# Editing a nanobody against a Hydrogenobaculum methyltransferase

A lysine stands out on one helix of our target, a type 11 methyltransferase from an unclassified Hydrogenobaculum. The starting nanobody's CDR3 loop gathers around it, offering an aromatic ring, backbone hydrogen bonds and a negative charge. All structures and binding effects here are computed, not measured, and may be mistaken.

Target: MNLENLANIFDSISGAYDKFVGFISLGQNKKWHKSIAHELKPGNLLDIGTATGDVIFRAFEQNKIKTAFGIDLSIKMLKIAKQKLKGKPTYLFIASAEHMPFKDGVFDNISMSLVFRHIIDKDSMLKEINRVLRKGGKFIVLDTTKFIGMDFFAKGSKTFLRPLGVAIFGNKNWDFFIHSLENSLSTEEIKNLCESYGLRLINKKLFIFGMVGLLVFEKP

Starting nanobody: QVKLEESGGGLVQAGGSLRLSCAASERTLRYYPMAWFRQAPGAEREFVAVIAWTGSSTYYADSVKGRFTISRDNAKVTVYLQMNNLKREDTAVYFCAVARGFFAGDDDLFVDYWGQGTQVTVSS

Structure prediction before any mutation:
């Protein structure tokens, strides 16, 4: 999946995004984003693929950060985010994670929620994350992760559950969701990849029997 | 030094069409969102359209939606504005811009670099 297709799909669901995530997460998405916020150290935050800005919202709600930065390619999502975050010191950039408009070593925290598996050029992204993250800073990844029964779930969702998913979210959006789930990495794959770019795993938490993982890295 | 060079402005009859072009001097600007703004005589500069580097994420002011189309050619680092069904109220100086994004709660797109502008005049 390339960045252009990803931006198009997120633009198509921008008005229903929170409901879509709530439905497919079985109401757990708030808990996941609160868990990201709990891991943040004081200072600023860059949220990659910020969408409607929920991670940033939770970070301010828990008094974890003073300033936030969000990047996303979806202009419609960022327009929703700017309203949701009204009154919070937040800068939202129409930008790609593979070429970030930031100086070296400026962020105390970088977060990435439900985006990591979608990035095709992870090499460029992880180089940029390492570049903009300051020494001692944290990189927090939350994403769907490989779990037992994933192939069975994906197969059933393509046939048995598809009429409901298409009825609610549309054909293109449902197919995107199922395909993206099949592209999940294991927590070990995420760990090894991030560590190959100079980050060190310091914490890991699993949700929904390993269907979702939160991994916290530190830049030494 | 960043330079934005607009072209394609001019005089056109109401109902007509024009295509504006804006070429950026720096190749690295192909990764940046680009936008069009306009300023009518005696008015404040107003947003017209913005396009992300992928070309597929766009946003338009309500006053031009359905009539104007923004597009880009990243090989040429050039953004275009196709203006159809032009009206007298579209008369303005049109500015190309390299934009970044939004500050939370602010309606305005923040801009790093502006072009010099090109005049569009819609007659009758």
């Amino acid at each position: 999946m390339n960045l252009e297709n990803l931006a198009n799909i997120f633009d198509s669901i921008s008005g229903a995004y929170d409901k879509f995530v709530g439905f497919i997460s079985l109401g757990q998405n708030k808990k996941w984003h609160k868990s990201i916020a709990h891991e943040l150290k004081p200072g600023n935050l860059l949220d990659i693929g910020t969408a409607t800005g929920d991670v940033i919202f939770r970070a301010f709600e828990q008094n974890k950060i003073k300033t936030a930065f969000g990047i996303d390619l979806s202009i419609k999502m960022l327009k929703i985010a700017k309203q949701k975050l009204k009154g919070k010191p937040t800068y939202l950039f129409i930008a790609s994670a593979e070429h970030m408009p930031f100086k070296d070593g400026v962020f105390d925290n970088i977060s990435m929620s439900l985006v990591f598996r979608h990035i095709i050029d992870k090499d460029s992204m992880l180089k940029e994350i390492n570049r903009v993250l300051r020494k001692g800073g944290k990189f927090i990844v939350l994403d769907t992760t490989k779990f037992i029964g994933m192939d069975f779930f994906a197969k059933g969702s393509k046939t048995f559950l598809r009429p409901l998913g298409v009825a609610i979210f549309g054909n293109k959006n449902w197919d995107f969701f199922i395909h993206s789930l099949e592209n999940s990495l294991s927590t070990e794959e995420i760990k090894n990849l991030c560590e190959s770019y100079g980050l060190r795993l310091i914490n890991k938490k699993l949700f929904i029997f390993g269907m979702v993982g939160l991994l916290v890295f530190e830049k030494p | 030094q960043v330079k934005l060079e607009e072209s394609g402005g001019g005089l056109v009859q109401a109902g007509g069409s024009l295509r504006l072009s804006c070429a950026a001097s720096e190749r690295t600007l192909r990764y940046y969102p680009m936008a069009w703004f306009r300023q009518a005589p005696g008015a404040e500069r107003e947003f017209v359209a913005v396009i992300a580097w992928t070309g597929s994420s766009t946003y338009y002011a309500d006053s031009v939606k359905g009539r104007f189309t923004i597009s880009r050619d990243n090989a040429k680092v050039t953004v275009y504005l196709q203006m159809n069904n032009l009206k007298r109220e579209d008369t303005a100086v049109y500015f190309c811009a390299v934009a970044r994004g939004f500050f939370a709660g602010d309606d305005d797109l923040f801009v790093d670099y502006w072009g010099q502008g090109t005049q569009v005049t819609v007659s009758s």

Numbering runs sequentially along each chain, without an antibody scheme. The lysine is target K82, on a helix that also carries I75 and K79. Beside it lies a strand, T90 to I94, whose backbone pairs with CDR3. Every edit is to the nanobody.

## Design 1: G105->T

G105 in CDR3 makes a backbone-to-backbone hydrogen bond with target K82. With G105->T, computed binding goes down sharply. No reliable bound arrangement emerges, perhaps because the loop needs glycine's small size or backbone freedom here. The starting nanobody remains the current lead.

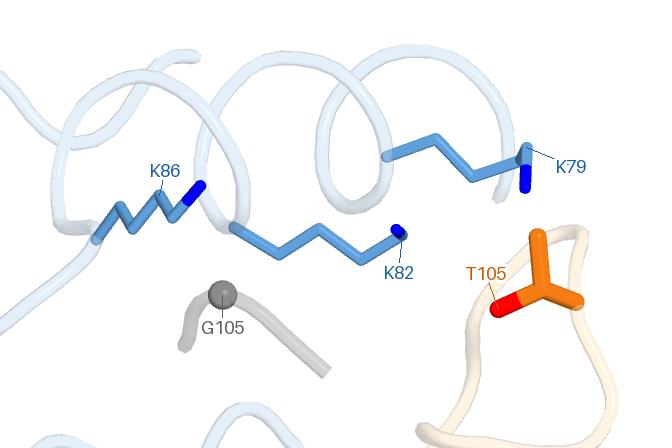
G105->T laid onto the earlier pose, with the old residue gray, the new one orange, and target K79, K82 and K86 blue. The close-ups each come from a single predicted structure, whose polar contacts are dashed; the text follows the consensus of the predictions, so the two can differ.

## Design 2: W53->G

W53 in CDR2 rests against target S96, and W53->G removes its whole side chain. Predicted affinity rises, making this the current lead. G53 has no lasting contact with the target, so the contacts don't explain the gain. Possibly the bulky ring fits awkwardly beside a small, polar serine.

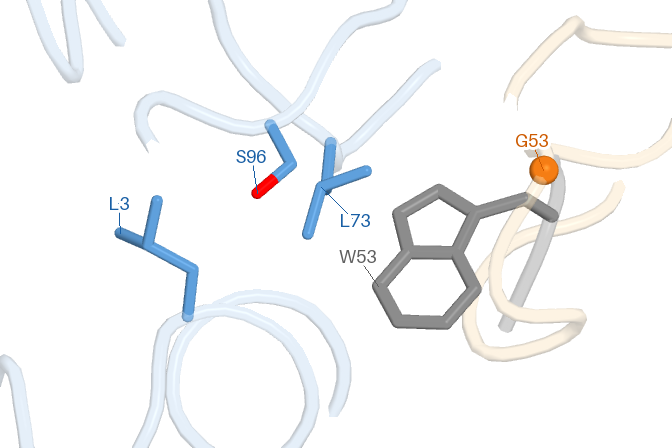
W53->G with target L3, L73 and S96.

## Design 3: L109->Y

L109 in CDR3 only grazes target I94. L109->Y is expected to help, and it joins W53->G in the current lead. Y109 hydrogen-bonds to target K79, while binder F102 gains contact with target L92 and binder F110 with target F93. Tyrosine's length and hydroxyl likely let it reach the helix and settle the loop against the strand.

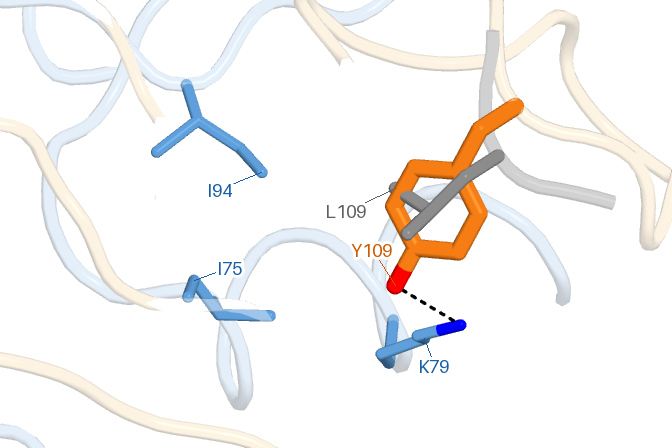
L109->Y with target I75, K79 and I94.

## Design 4: F103->P

F103 in CDR3 lies across target P89, T90 and Y91. After F103->P, predicted affinity falls steeply. Proline retains only Y91, and binder R100 loses its contact with target F93. The small ring probably covers too little surface, and it may also distort the backbone that runs along the strand.

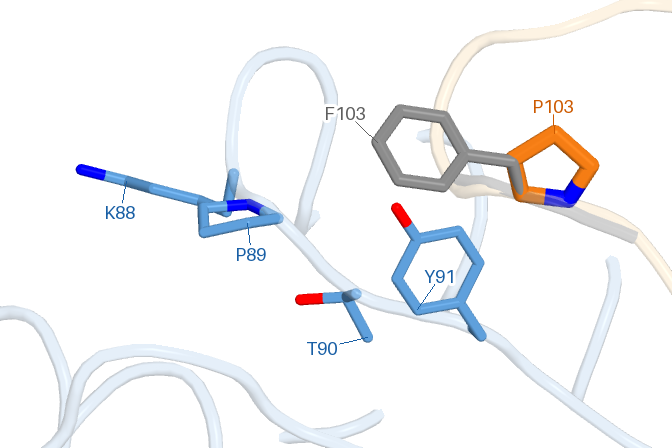
F103->P with target K88, P89, T90 and Y91.

## Design 5: Y109->T

Y109->T replaces the tyrosine bonded to target K79 with a shorter residue that also has a hydroxyl. This is expected to hurt badly, and the nanobody cannot be placed with confidence. A hydroxyl so close to the backbone presumably cannot reach the lysine.

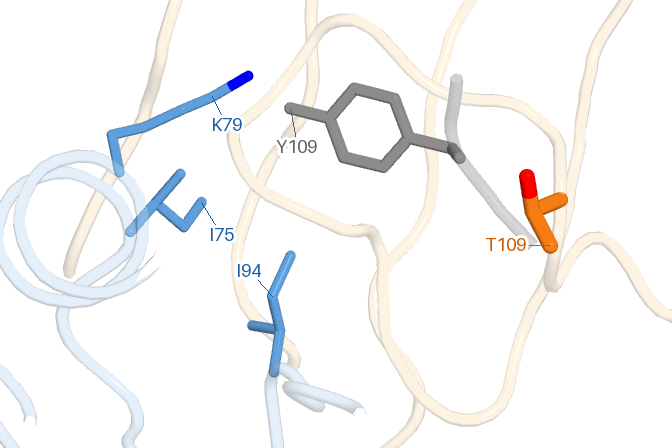
Y109->T laid onto the earlier pose, with target I75, K79 and I94.

## Design 6: G105->T

G105->T returns, now alongside G53 and Y109, at a glycine still bonded to the backbone of target K82. Computed binding again goes far down, with no dependable pose. The repeat suggests a local constraint that the other edits do not relieve.

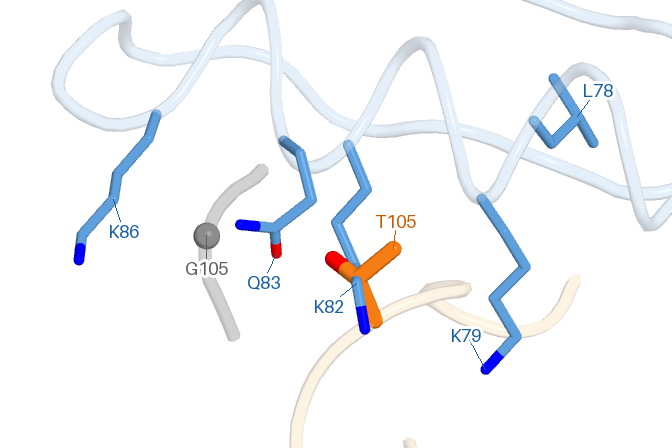
G105->T laid onto the earlier pose, with target L78, K79, K82, Q83 and K86.

## Design 7: V50->A

V50 in CDR2 sits against target I75, and V50->A trims away two methyl groups. The result is a large fall in predicted affinity. The complex is too uncertain to read contacts from, but alanine probably leaves a gap beside the hydrophobic isoleucine.

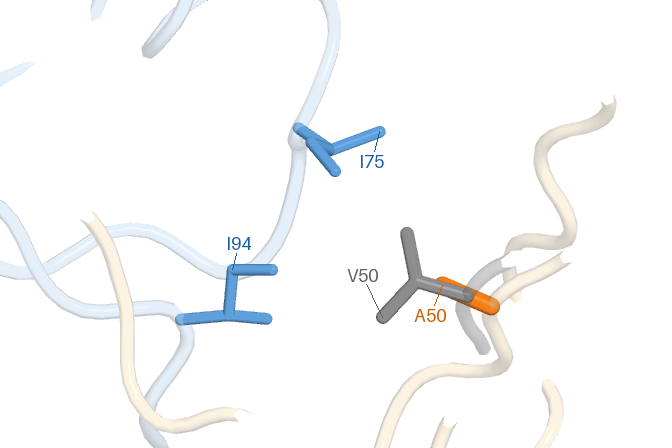
V50->A with target I75 and I94.

## Design 8: D108->S

D108->S removes a charge from a CDR3 position that has no consistent target contact. Computed binding goes down a long way. Serine finds no partner either, yet the nanobody shifts and its G105 loses the backbone bond to target K82. The aspartate may help hold the loop's shape, though its target contacts cannot show this.

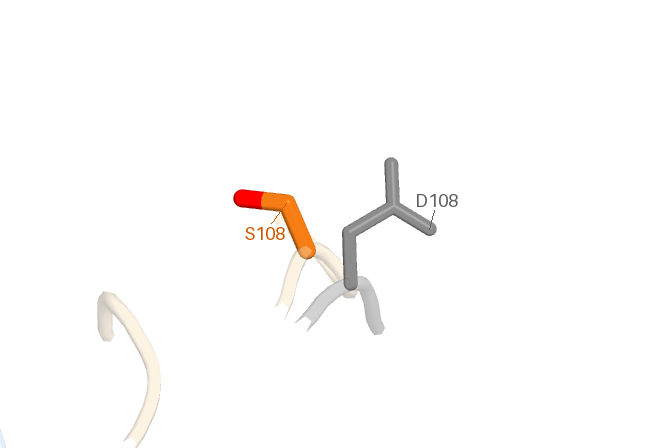
D108->S, with no target residue close enough to draw.

## Design 9: A99->L

A99, near the start of CDR3, brushes target I94. A99->L is expected to hurt, though less severely than the previous edit. Leucine still only skims I94. Binder F102 picks up target I94 but loses its packing against L92, and the bonds from binder G105 to target K82 and binder Y109 to target K79 disappear. The extra bulk seems to nudge the loop out of position.

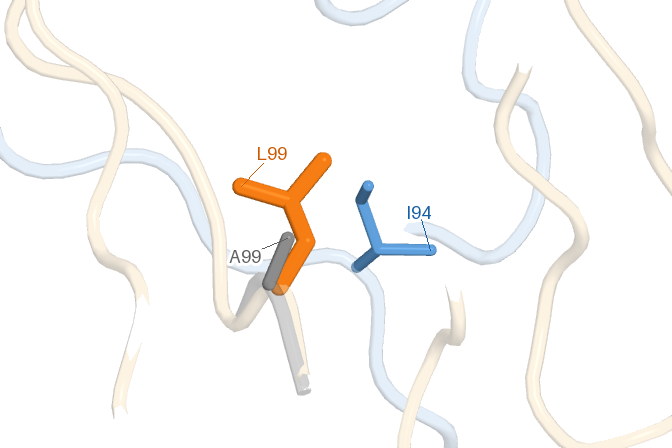
A99->L with target I94.

## Design 10: G105->Q

G105->Q puts a long, polar side chain where the binder's backbone meets that of target K82. Predicted affinity falls heavily. Q105 touches target G87, but the K82 bond is gone. Since threonine also fares poorly, this turn probably has little tolerance for a side chain.

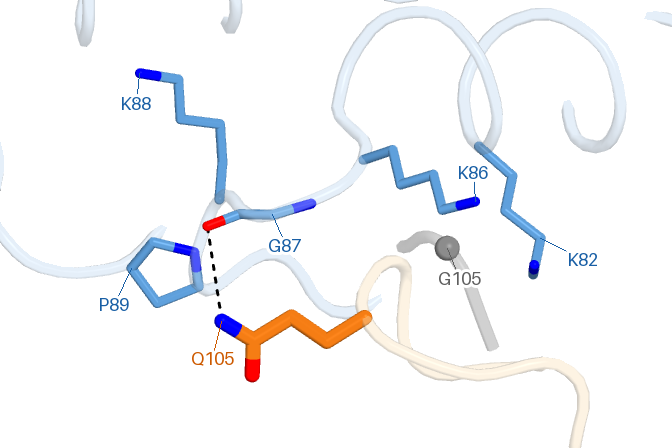
G105->Q with target K82, K86, G87, K88 and P89.

## Design 11: Y59->R

Y59 in CDR2 leans on target I75 and K79. Y59->R sends computed binding sharply down. Arginine keeps both contacts but brings its positive charge close to K79, which loses its hydrogen bond with binder Y109. Repulsion between like charges is the likely cost.

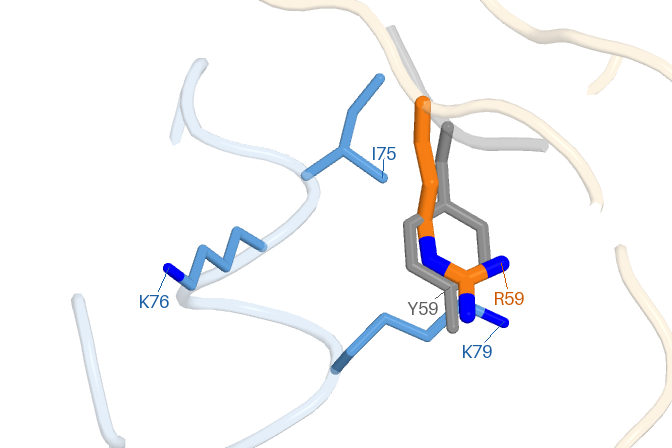
Y59->R with target I75, K76 and K79.

## Design 12: P33->L

P33 in CDR1 nestles against target I94. With P33->L, predicted affinity falls far below the current lead's. The nanobody adopts a different pose, with leucine only lightly touching target L73, I94, A95 and S96. Compact, rigid proline apparently allows a fit that a larger hydrophobic residue does not.

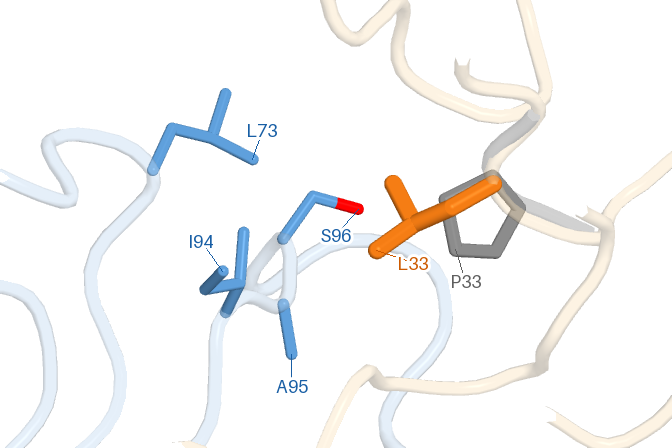
P33->L with the old binder laid onto the new pose, beside target L73, I94, A95 and S96.

## Design 13: V50->R

V50->R exchanges the valine touching target I75 for a long, charged residue. It is expected to hurt greatly, and no trustworthy pose results. Burying a charge against isoleucine would be costly. Together with the alanine result, this suggests a need for a nonpolar group of about valine's size.

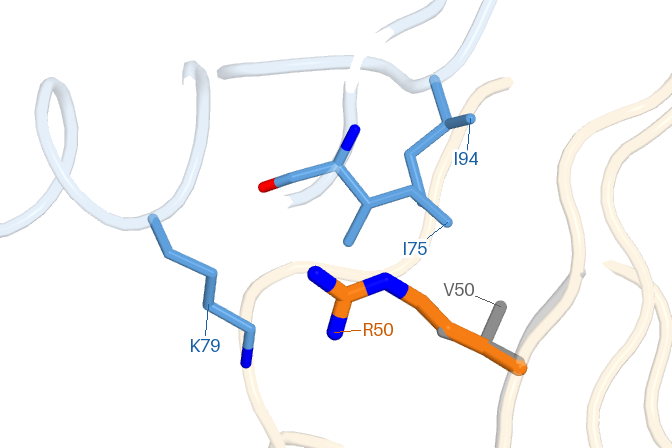
V50->R laid onto the earlier pose, with target I75, K79 and I94.

## Design 14: D107->W

D107 in CDR3 forms a salt bridge with target K82. Computed binding goes down steeply with D107->W, leaving the nanobody's placement uncertain. Tryptophan cannot supply the negative charge, and its bulk may also crowd the loop around the lysine.

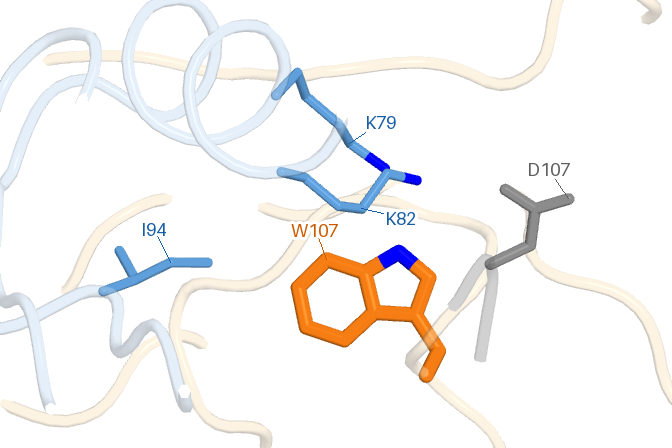
D107->W laid onto the earlier pose, with target K79, K82 and I94.

## Design 15: Y109->I

Y109->I swaps the hydrogen-bond partner of target K79 for a branched hydrocarbon. Predicted affinity falls by a wide margin, and no convincing complex forms. Isoleucine cannot make that bond, but neither can the original leucine. Like threonine, it branches right next to the backbone, which may additionally strain the loop.

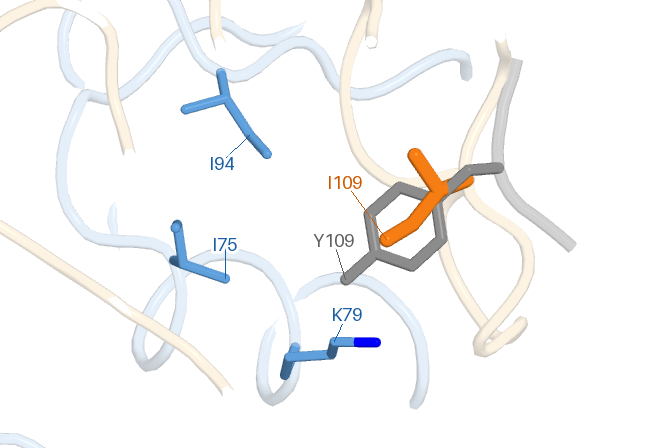
Y109->I laid onto the earlier pose, with target I75, K79 and I94.

## Design 16: F102->L

F102 in CDR3 sits between helix and strand, touching target L78, K79, K82 and L92 and pairing with the L92 backbone. F102->L is expected to hurt a great deal. Leucine merely grazes L92. Binder F103 also lets go of target P89, binder F110 of target F93, and binder G105 loses its bond to target K82. The full aromatic ring seems to anchor much of the loop.

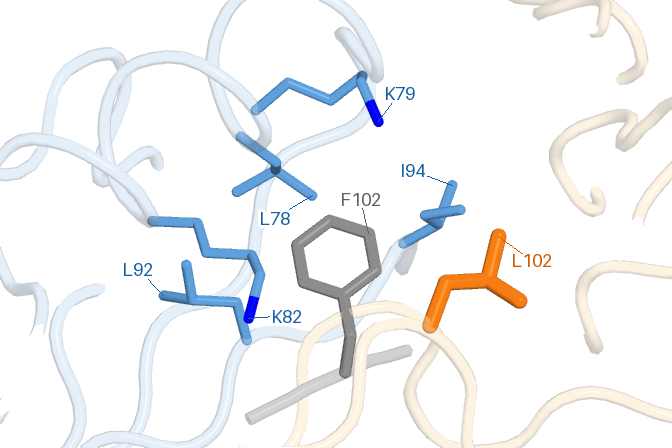
F102->L with target L78, K79, K82, L92 and I94.

## Design 17: S57->K

S57 in CDR2 tucks against target I75 and hydrogen-bonds to its backbone. S57->K takes computed binding far down, with no reliable pose to inspect. Lysine is probably too long to reproduce serine's close approach to the backbone.

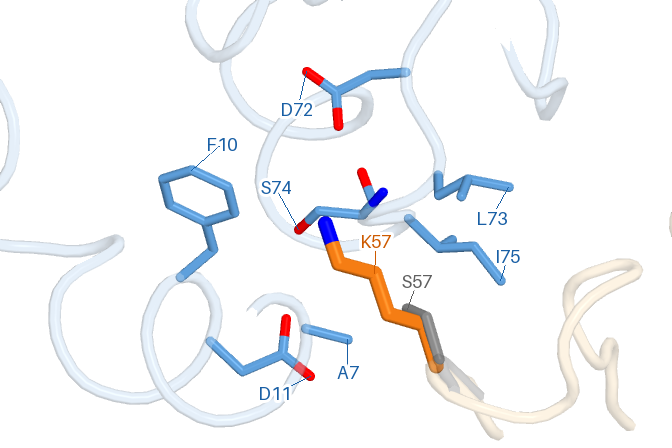
S57->K laid onto the earlier pose, with target residues including D11, L73, S74 and I75.

## The final design: W53->G + L109->Y

The best design overall carries W53->G + L109->Y. Its predicted affinity is far above that of the start, although confidence in the modelled interface is only moderate.

Final nanobody: QVKLEESGGGLVQAGGSLRLSCAASERTLRYYPMAWFRQAPGAEREFVAVIAGTGSSTYYADSVKGRFTISRDNAKVTVYLQMNNLKREDTAVYFCAVARGFFAGDDDYFVDYWGQGTQVTVSS

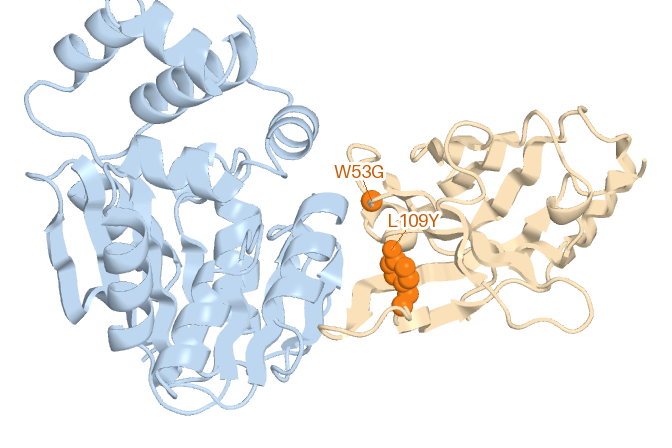
The whole final complex, with the target pale blue, the binder pale orange, and W53->G + L109->Y as orange spheres.

## What this target wants

The predictions favor a CDR3 that pairs with the target's strand while holding the neighboring helix. On the binder, that means aromatic F102 between the two, F103 across the start of the strand, acidic D107 facing target K82, and Y109 reaching target K79. The loop's shape appears to matter as well, favoring glycine at 105, alanine at 99 and aspartate at 108.

Elsewhere on the binder, the predictions favor V50, S57 and Y59 fitted around target I75, compact P33 against target I94, and glycine over tryptophan at 53. They disfavor shrinking the CDR3 aromatics or V50, adding bulk at 33, 99, 105 or 107, and placing long, positive side chains at 50, 57 or 59, beside a helix already rich in lysine.